# Designing a nanobody against ribosome-binding factor A

The target is ribosome-binding factor A from Chloroflexota.

Target sequence: MDDLRFLKVNSLIKQELSNIIENEISDPRVNTIVTIQKIKSSKDFSVIKIYVSLLCDDNEVKSVYKGLKSSEGYVRKLLQLAIKNIRFGKLSFQIDSTPKNVLGVSKLLDSINN

Starting nanobody, numbered sequentially along the chain: QVQLQQSGGGLVQAGGSLRLSCAASGRPLNNYIVGWFRQAPGKEREFVGGIRWSSGRTTYADSVRGRFTISRDDAKATVYLQMNSLKPEDTAVYYCATEGADAALSPSNWNGIWGQGTQVTVSS

This is the structural model for those sequences.
């Protein structure tokens, strides 16, 4: 797949995932506004990392994240139905990292990524 | 680039109501999130509530759920925070914020685009 097509496919994936996450996740722990900040995918789309931010209190982040992780398979299924000409592998939700000079976010990332 | 101008606020007795405004300019708010945060003296900034502009979907912190309501006015590009049944513990500087191009919006992420803040004081 050439670089231009790869970029276009990643843009489409981000668009479709944003819609799926906003409208189709039913896990009650995912009870907040979730925004995709960026997507990193392998060239063959066997691994897709979805970096999200969560608009909630810090004490709710772990619960919301667990709900997102449990929904990865369902979200992948819906993405595959939306984009039929590409075979997708594993989707993985990640909390978006920020510059290390953002003290509060650094502490939160430590508690999640352990 | 979006810019946020806050208005409203002031002094109110416990049990009273106030409405804060957060007017956006520069470009349309389509697909933007607007969050409300507050910081009381000597305390960390905390999340109050937020809205996704495109869908109108809202979320609230437990401490304000049922008392505060977030709404929008498309024509004025403005988000409102309606605060009812105010308590002295609601006394704080209130901020609205939206995500910038390079930053996530959360209580622990201060790289977004923030309004200037407005004081709300609730007397007993």
């Amino acid at each position: 797949m050439d670089d231009l097509r790869f970029l276009k496919v990643n843009s489409l994936i981000k668009q479709e995932l944003s819609n799926i996450i906003e409208n189709e996740i039913s896990d009650p722990r995912v009870n907040t506004i979730v925004t995709i900040q960026k997507i990193k995918s392998s060239k063959d789309f066997s691994v897709i990392k979805i970096y999200v931010s969560l608009l909630c209190d810090d004490n709710e982040v772990k619960s919301v994240y667990k709900g997102l992780k449990s929904s990865e398979g369902y979200v992948r299924k819906l993405l595959q139905l939306a984009i039929k000409n590409i075979r997708f592998g594993k989707l993985s939700f990640q909390i978006d990292s920020t510059p290390k000079n953002v003290l509060g976010v650094s502490k939160l990332l430590d508690s999640i990524n352990n | 680039q979006v810019q946020l101008q806050q208005s409203g606020g002031g002094l109110v007795q416990a049990g009273g109501s106030l409405r804060l405004s957060c007017a956006a300019s520069g470009r349309p708010l389509n697909n933007y999130i607007v969050g409300w945060f507050r910081q009381a003296p000597g305390k960390e900034r905390e999340f109050v509530g937020g809205i996704r502009w495109s869908s109108g979907r809202t979320t609230y912190a437990d401490s304000v759920r049922g008392r505060f309501t977030i709404s929008r006015d498309d024509a004025k590009a403005t988000v409102y925070l309606q605060m009812n049944s105010l308590k002295p513990e609601d006394t704080a500087v209130y901020y609205c914020a939206t995500e910038g191009a390079d930053a996530a919006l959360s209580p622990s992420n201060w790289n977004g685009i923030w309004g200037q803040g407005t004081q709300v004081t609730v007397s007993s």

All structures and outcomes here are computed predictions, with no affinity measurements behind them.

## The CDR loops around target I33 and L55

What does I33Y+L105M do to the starting design?

Prediction: The mutant scores far below the start, which remains the current lead. Binder I33, in CDR1, originally rests against the target's own I33, and L105, in CDR3, against target L55. After the swaps, no reliable binding arrangement emerges. Tyrosine may crowd its site, or flexible methionine may fit poorly, but their effects cannot be separated.

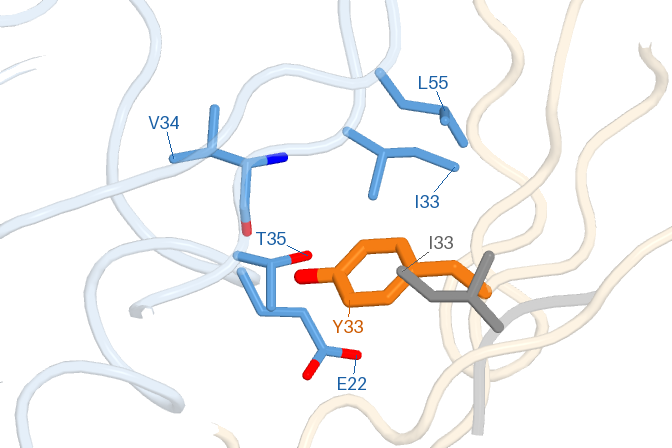
I33Y near target E22, I33, V34, T35 and L55, with the old side chain gray, the new one orange and target residues blue. These views use one predicted model apiece and draw its polar contacts as dashes; some don't hold up in repeat predictions, and the text doesn't count them.

How does A104G+L105P, in CDR3, compare?

Prediction: It scores above the start and becomes the current lead. Binder A104 grazed target Q37 and S53, whereas glycine grazes L55, and position 105 moves from target L55 to C56. The nanobody shifts: its T59 gains hydrogen bonds to target T32 and the L55 backbone, while its F47 and R52 lose some packing. Flexible glycine beside rigid proline plausibly reshapes the loop, though neither earns the credit alone.

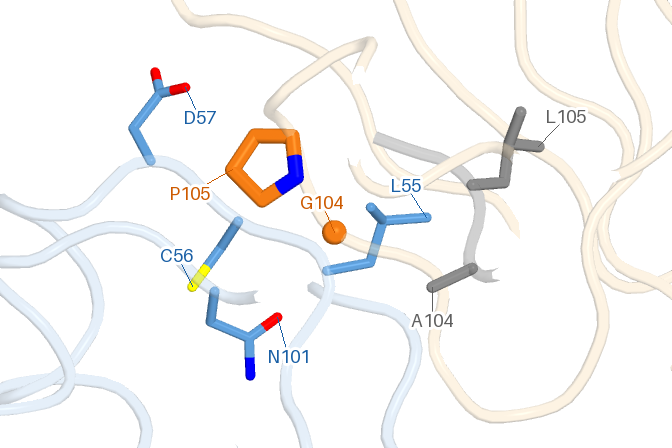
A104G+L105P near target L55, C56, D57 and N101, with the old binder laid onto the new pose.

What follows from G50N, in CDR2?

Prediction: This mutant falls far below the current lead. Binder G50 only brushes target I33, and with asparagine the complex cannot be modelled confidently. Glycine has no side chain, so a likely explanation is that a polar amide finds little room beside this hydrophobic residue.

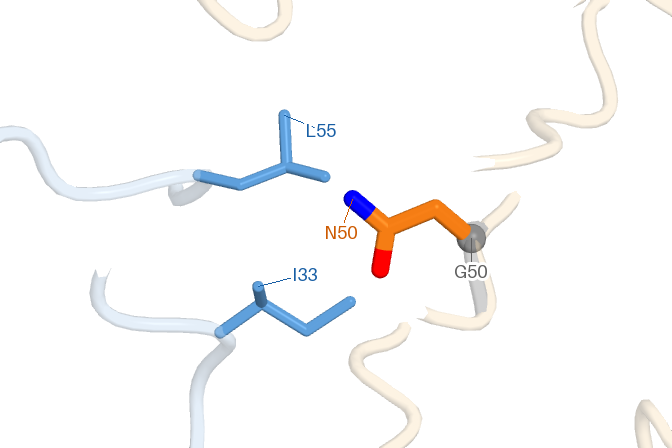
G50N, laid onto the earlier pose, near target I33 and L55.

## CDR2 at target E22, and the neighboring patch

Where does I33M+R52N+R57K+D102Y land?

Prediction: It lands far below the current lead. In CDR2, R52 formed a salt bridge with target E22 and a hydrogen bond with T35, while binder R57 bonded to the target backbone at E22, V30 and T32. Binder I33 met target I33, and D102 in CDR3 paired with target K100. The mutant has no dependable pose. Losing the arginines' branched hydrogen-bond donors could matter, but no swap is isolated.

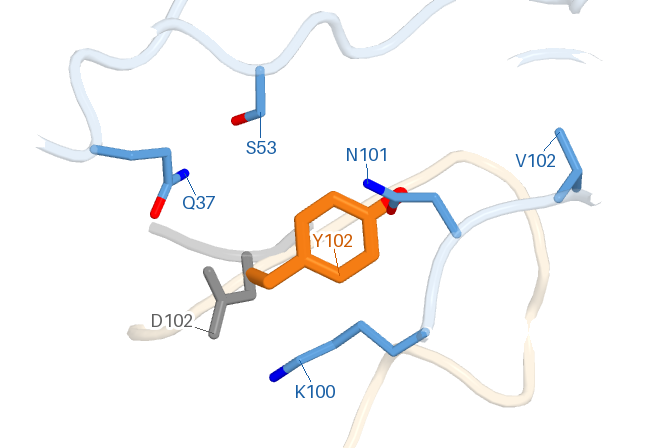
D102Y, laid onto the earlier pose, near target Q37, S53 and K100.

How does CDR2 respond to R52L+S55I+R57K+T59I?

Prediction: The mutant scores far below the current lead, and its placement is uncertain. Binder R52, S55 and R57 all made polar contacts with target E22, and binder T59 hydrogen-bonded to target T32 and L55. Leucine and isoleucine side chains cannot make such bonds, so the set probably dismantles too much of this polar network.

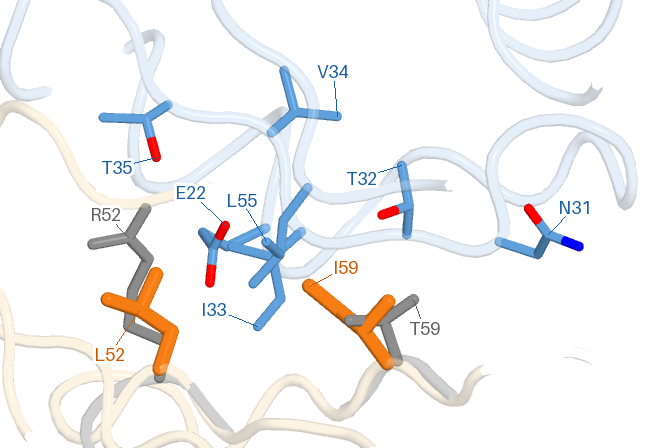
T59I+R52L, laid onto the earlier pose, near target E22, T32, I33, T35 and L55.

What about R52D alone?

Prediction: This single swap scores far below the current lead. Arginine paired with target E22, lay against I33 and bonded to T35; aspartate yields no convincing complex. It is much shorter and brings a negative charge toward target E22, so lost reach and repulsion are both plausible causes.

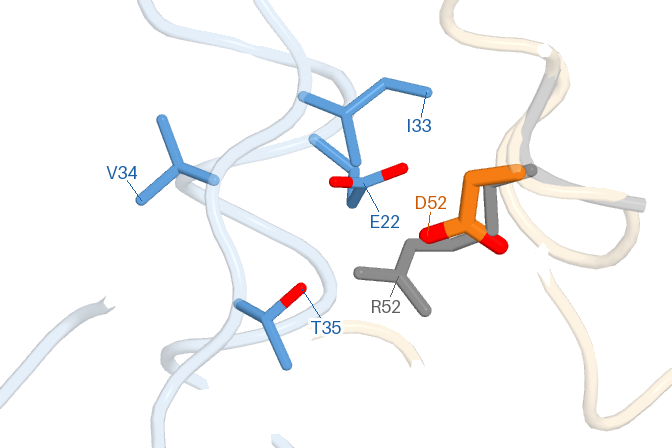
R52D, laid onto the earlier pose, near target E22, I33, V34 and T35.

What happens with P105W, in CDR3?

Prediction: The design drops far below the current lead. Proline sat against target C56, but with tryptophan the nanobody finds no reliable position. The broad, rigid indole may be too bulky for this spot, even though it is hydrophobic.

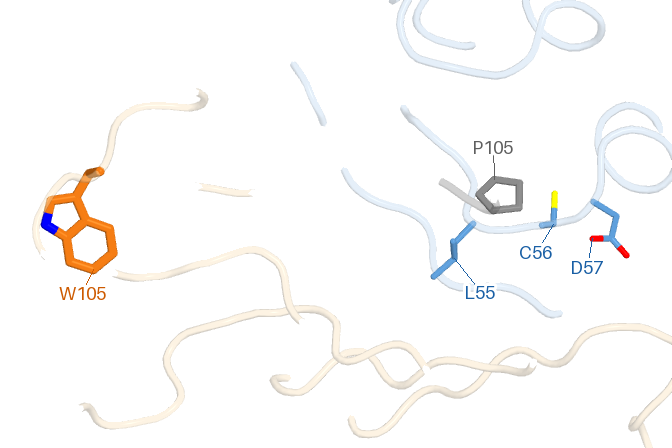
P105W, laid onto the earlier pose, near target L55, C56 and D57.

How does T59A, in CDR2, fare?

Prediction: It scores above the current lead and is carried forward. Alanine gives up threonine's hydrogen bonds to target T32 and the L55 backbone, yet still nestles against T32, I33 and L55. Framework residue D62 also loses a close approach to the like-charged target D57. A small nonpolar side chain may suit this largely hydrophobic patch, and reduced repulsion may help. A modelled hydrogen bond is not always worth keeping.

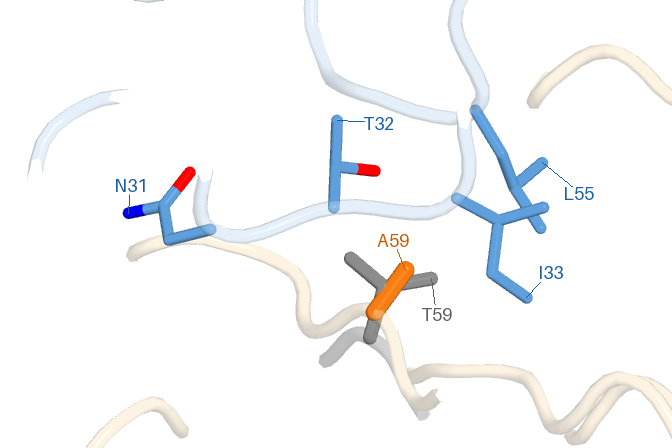
T59A near target N31, T32, I33 and L55.

## CDR3 beside target Q37 and K100

What is the effect of N109E?

Prediction: The mutant scores about level with the current lead, so the swap is not kept. Asparagine skims target K100 and N101, and glutamate skims P99 and K100. No salt bridge to the lysine appears, and contacts this light probably contribute little.

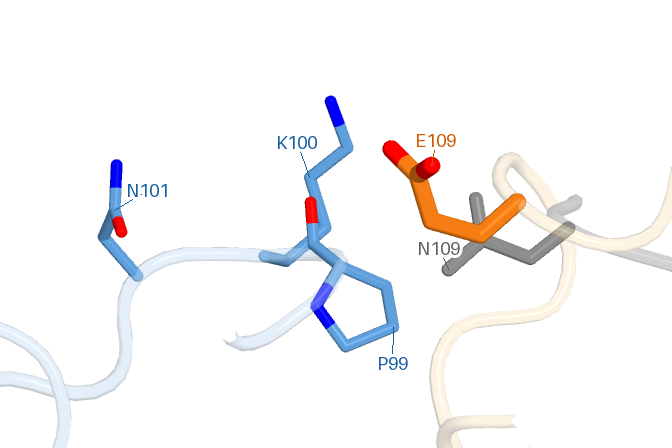
N109E near target P99, K100 and N101.

And what does D102H do?

Prediction: It roughly ties with the current lead, which stays. In this lead, binder D102 hydrogen-bonds to target Q37. Histidine also bonds there and adds some packing against the same residue. A glutamine amide can both donate and accept hydrogen bonds, which may explain why either partner serves.

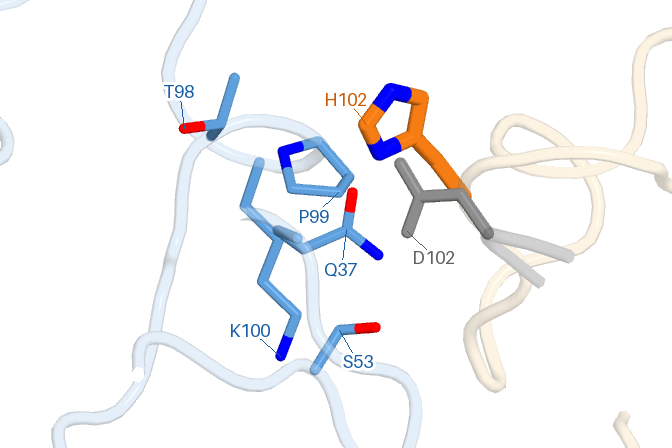
D102H near target Q37, S53 and K100.

## The target's strands and their surroundings

How does I33E+S55A+A59L+A103S, spanning all three CDRs, compare?

Prediction: It scores far below the current lead and gives no trustworthy pose. Binder I33 and A59 both leaned on target I33, binder S55 hydrogen-bonded to target E22, and binder A103 lightly met target L54 and L55. A charge against a hydrophobic surface, a missing hydroxyl or extra bulk at binder position 59 could each be responsible.

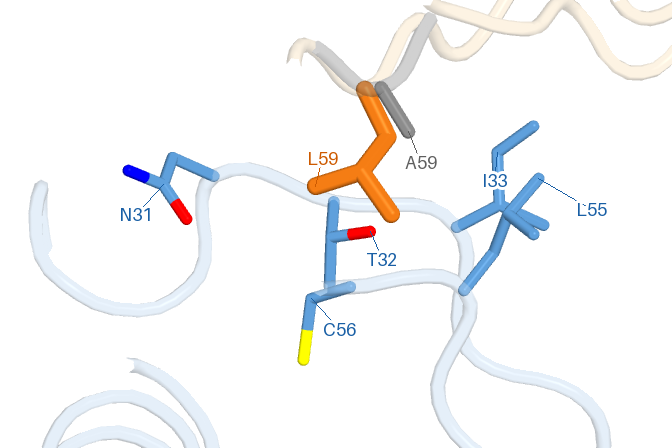
A59L, laid onto the earlier pose, near target T32, I33, L55 and C56.

What comes of E99Q+P105L+S108K+N109E, all in CDR3?

Prediction: This mutant scores far above the current lead and replaces it. Where proline met target C56, leucine lies across I33, T35, S53, L54 and L55, and its backbone bonds to S53. Binder position 108, formerly without a lasting contact, gains a salt bridge to target D58. Binder E109 presses against target K100, which asparagine only skimmed, while position 99 has no steady contact before or after. Elsewhere, the binder's D102 backbone bonds to target Q37, and its D62 backbone switches from target D57 to E60.

Broader packing and complementary charge probably help, but no swap can claim the gain alone. N109E by itself changed little, and L105 in the starting design packed only against target L55, so the surrounding loop seems to matter.

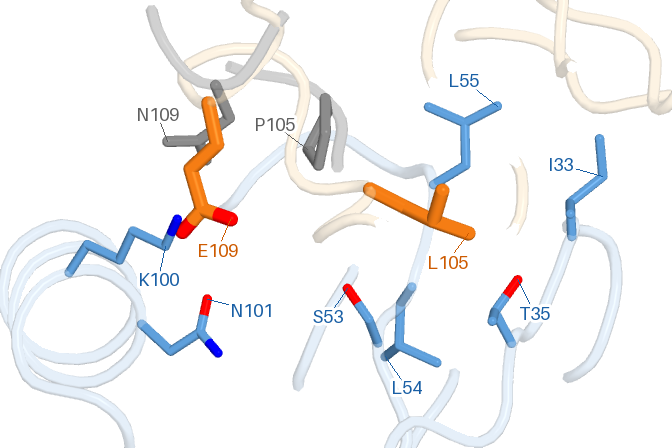
P105L+N109E near target I33, T35, S53, L55 and K100, with the old binder laid onto the new pose.

Where does E109Y leave the design?

Prediction: It ends up far below the current lead. Glutamate lay against target K100, whereas tyrosine holds no consistent contact. The nanobody shifts, losing the backbone bonds from its D62 to target E60 and from its D102 to target Q37. Since asparagine and glutamate scored alike earlier, the bulky ring may be more to blame than the lost charge.

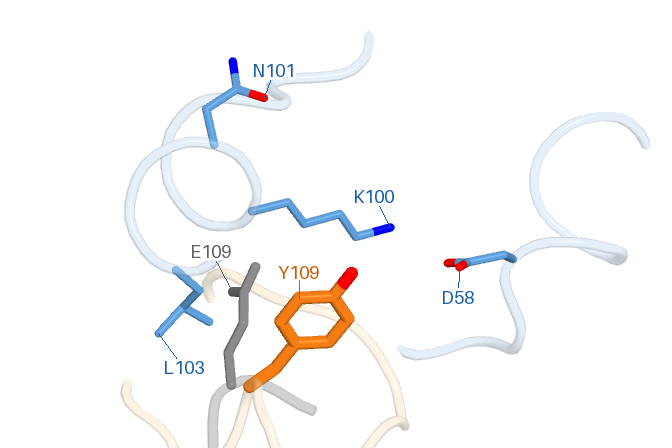
E109Y near target D58, K100, N101 and L103.

## CDR2 and CDR3 around target I33 and T35

How does I51F+R52F+A103L+G104L perform?

Prediction: The mutant scores far below the current lead, with no credible docking arrangement. Binder R52 engaged target E22, I33, V34 and T35, and the binder's A103 backbone bonded to target Q37. Binder I51 only brushed target I33, as G104 did target Q37 and S53. Phenylalanine cannot reproduce arginine's polar bonds, and the other, enlarged side chains may distort both loops.

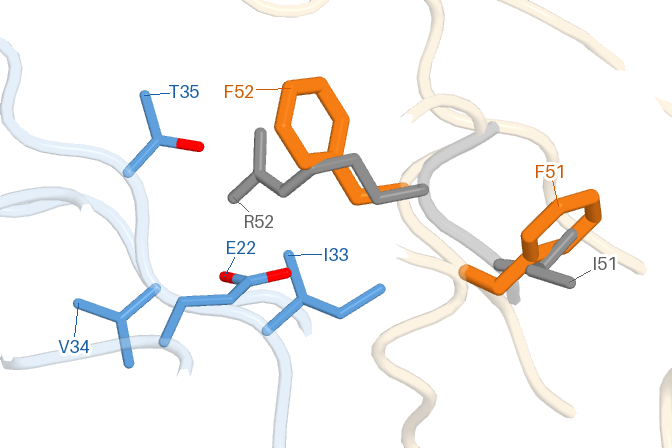
R52F+I51F, laid onto the earlier pose, near target E22, I33, V34 and T35.

What does R52K+R57Y do in CDR2?

Prediction: The pair scores far below the current lead, and the complex is no longer placed with confidence. Besides the salt bridge to target E22, binder R52 bonded to target T35 and the V34 backbone. Binder R57 bonded to the target backbone at E22, V30 and T32. Lysine keeps a positive charge, but neither it nor tyrosine is likely to match arginine's spread of donors.

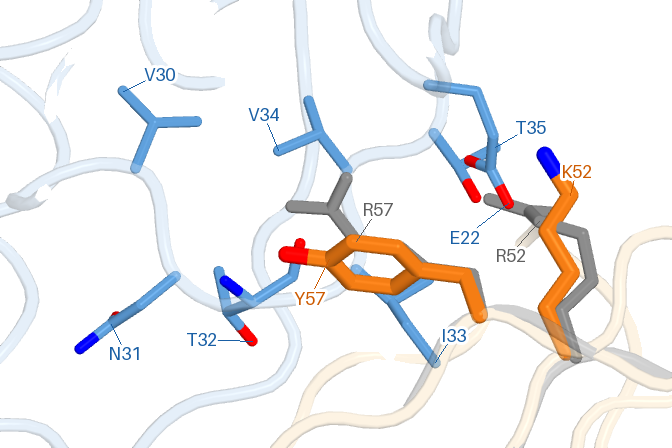
R57Y+R52K, laid onto the earlier pose, near target E22, V30, T32, I33, V34 and T35.

How does CDR3 take L105I+P107E?

Prediction: The result is far below the current lead. Binder L105 spanned target I33, T35 and S53 through L55, and binder P107 rested on target L55 and C56. Neither replacement keeps a stable contact, and the shifted nanobody loses backbone bonds to target E60 and Q37. Isoleucine branches closer to the backbone, while glutamate trades proline's rigidity for charge; either could unseat the loop.

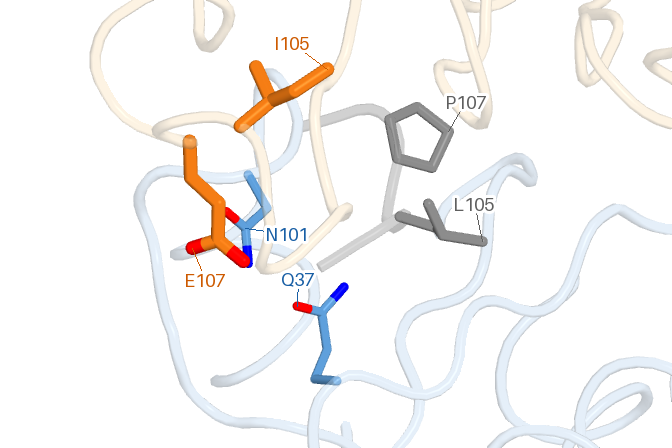
L105I+P107E with target Q37 and N101, the old binder laid onto the new pose.

What is the outcome of D102Y+L105V+P107I+E109H, in the same loop?

Prediction: It scores far below the current lead. Tyrosine packs against target Q37 and S53 in place of a backbone bond to Q37, and valine reaches only target L55 and C56. Isoleucine loses proline's contacts, and histidine grazes target P99 and N101 instead of resting on K100. As the pose moves, binder A101 and A103 lose their backbone bonds to target T35 and Q37. The new aromatic packing apparently cannot offset these losses.

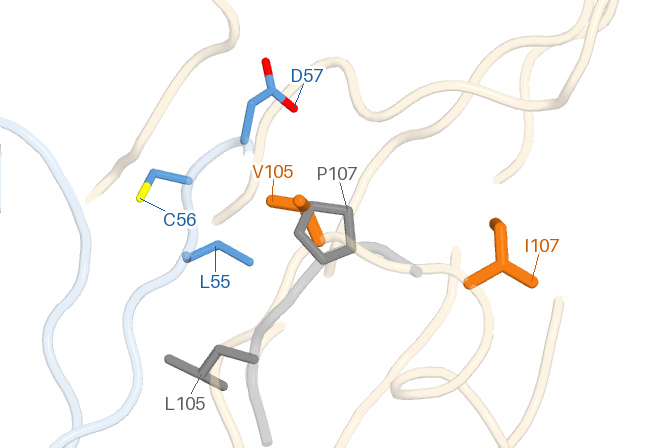
L105V+P107I near target L55, C56 and D57, with the old binder laid onto the new pose.

How does R52K fare by itself?

Prediction: It scores below the current lead and is not kept. Lysine preserves the salt bridge to target E22 but loses the packing on I33 and the bonds to V34 and T35. CDR3 also loses backbone bonds to target T35 and Q37, and its L105 leaves target I33. Charge alone seems insufficient here. The steeper fall with R52K+R57Y suggests that binder R57 matters too.

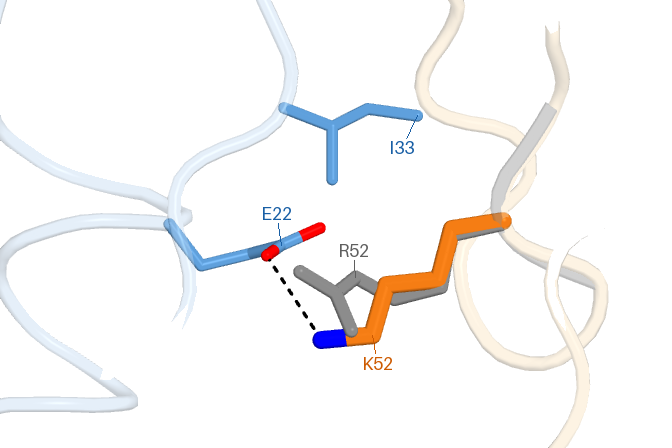
R52K near target E22 and I33, with the old binder laid onto the new pose.

## The whole interface

The best design carries T59A+E99Q+A104G+S108K+N109E, with position 105 back at its original leucine. It scores far above the start, and its interface is predicted with confidence.

Final sequence: QVQLQQSGGGLVQAGGSLRLSCAASGRPLNNYIVGWFRQAPGKEREFVGGIRWSSGRTAYADSVRGRFTISRDDAKATVYLQMNSLKPEDTAVYYCATQGADAGLSPKEWNGIWGQGTQVTVSS

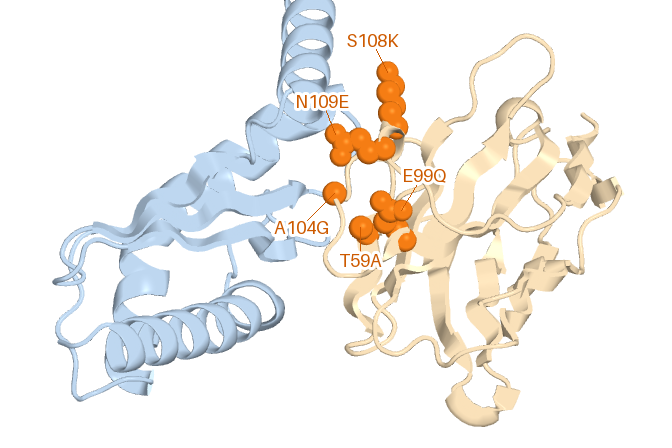
The final complex, with the target pale blue, the binder pale orange and side chains that differ from the start as orange spheres.

The predictions favor a binder that covers target I33 and L55 with modestly sized nonpolar side chains and surrounds them with polar bonds. In CDR2, that means arginine at 52 to reach target E22, V34 and T35 together. Binder R57 and S55 complete this network, though they were only changed alongside other residues. Small residues suit the binder positions nearby: glycine at 50 and alanine at 59. Binder I33, F47 and W110 add hydrophobic cover.

In CDR3, the favored combination has glycine at 104, leucine at 105 across the target's strands and proline at 107, with the backbone of 101 to 103 bonding to target T35 and Q37. Lysine at 108 pairs with target D58, and glutamate at 109 rests on target K100, although the support for both comes from a group of swaps.

The predictions disfavor replacing binder R52, even with lysine, putting asparagine at 50, or placing large aromatic rings at 105 or 109. Combinations that put isoleucine or valine at 105 while removing P107 also score poorly, so the designs expected to bind best preserve both the CDR2 arginines and the seating of CDR3.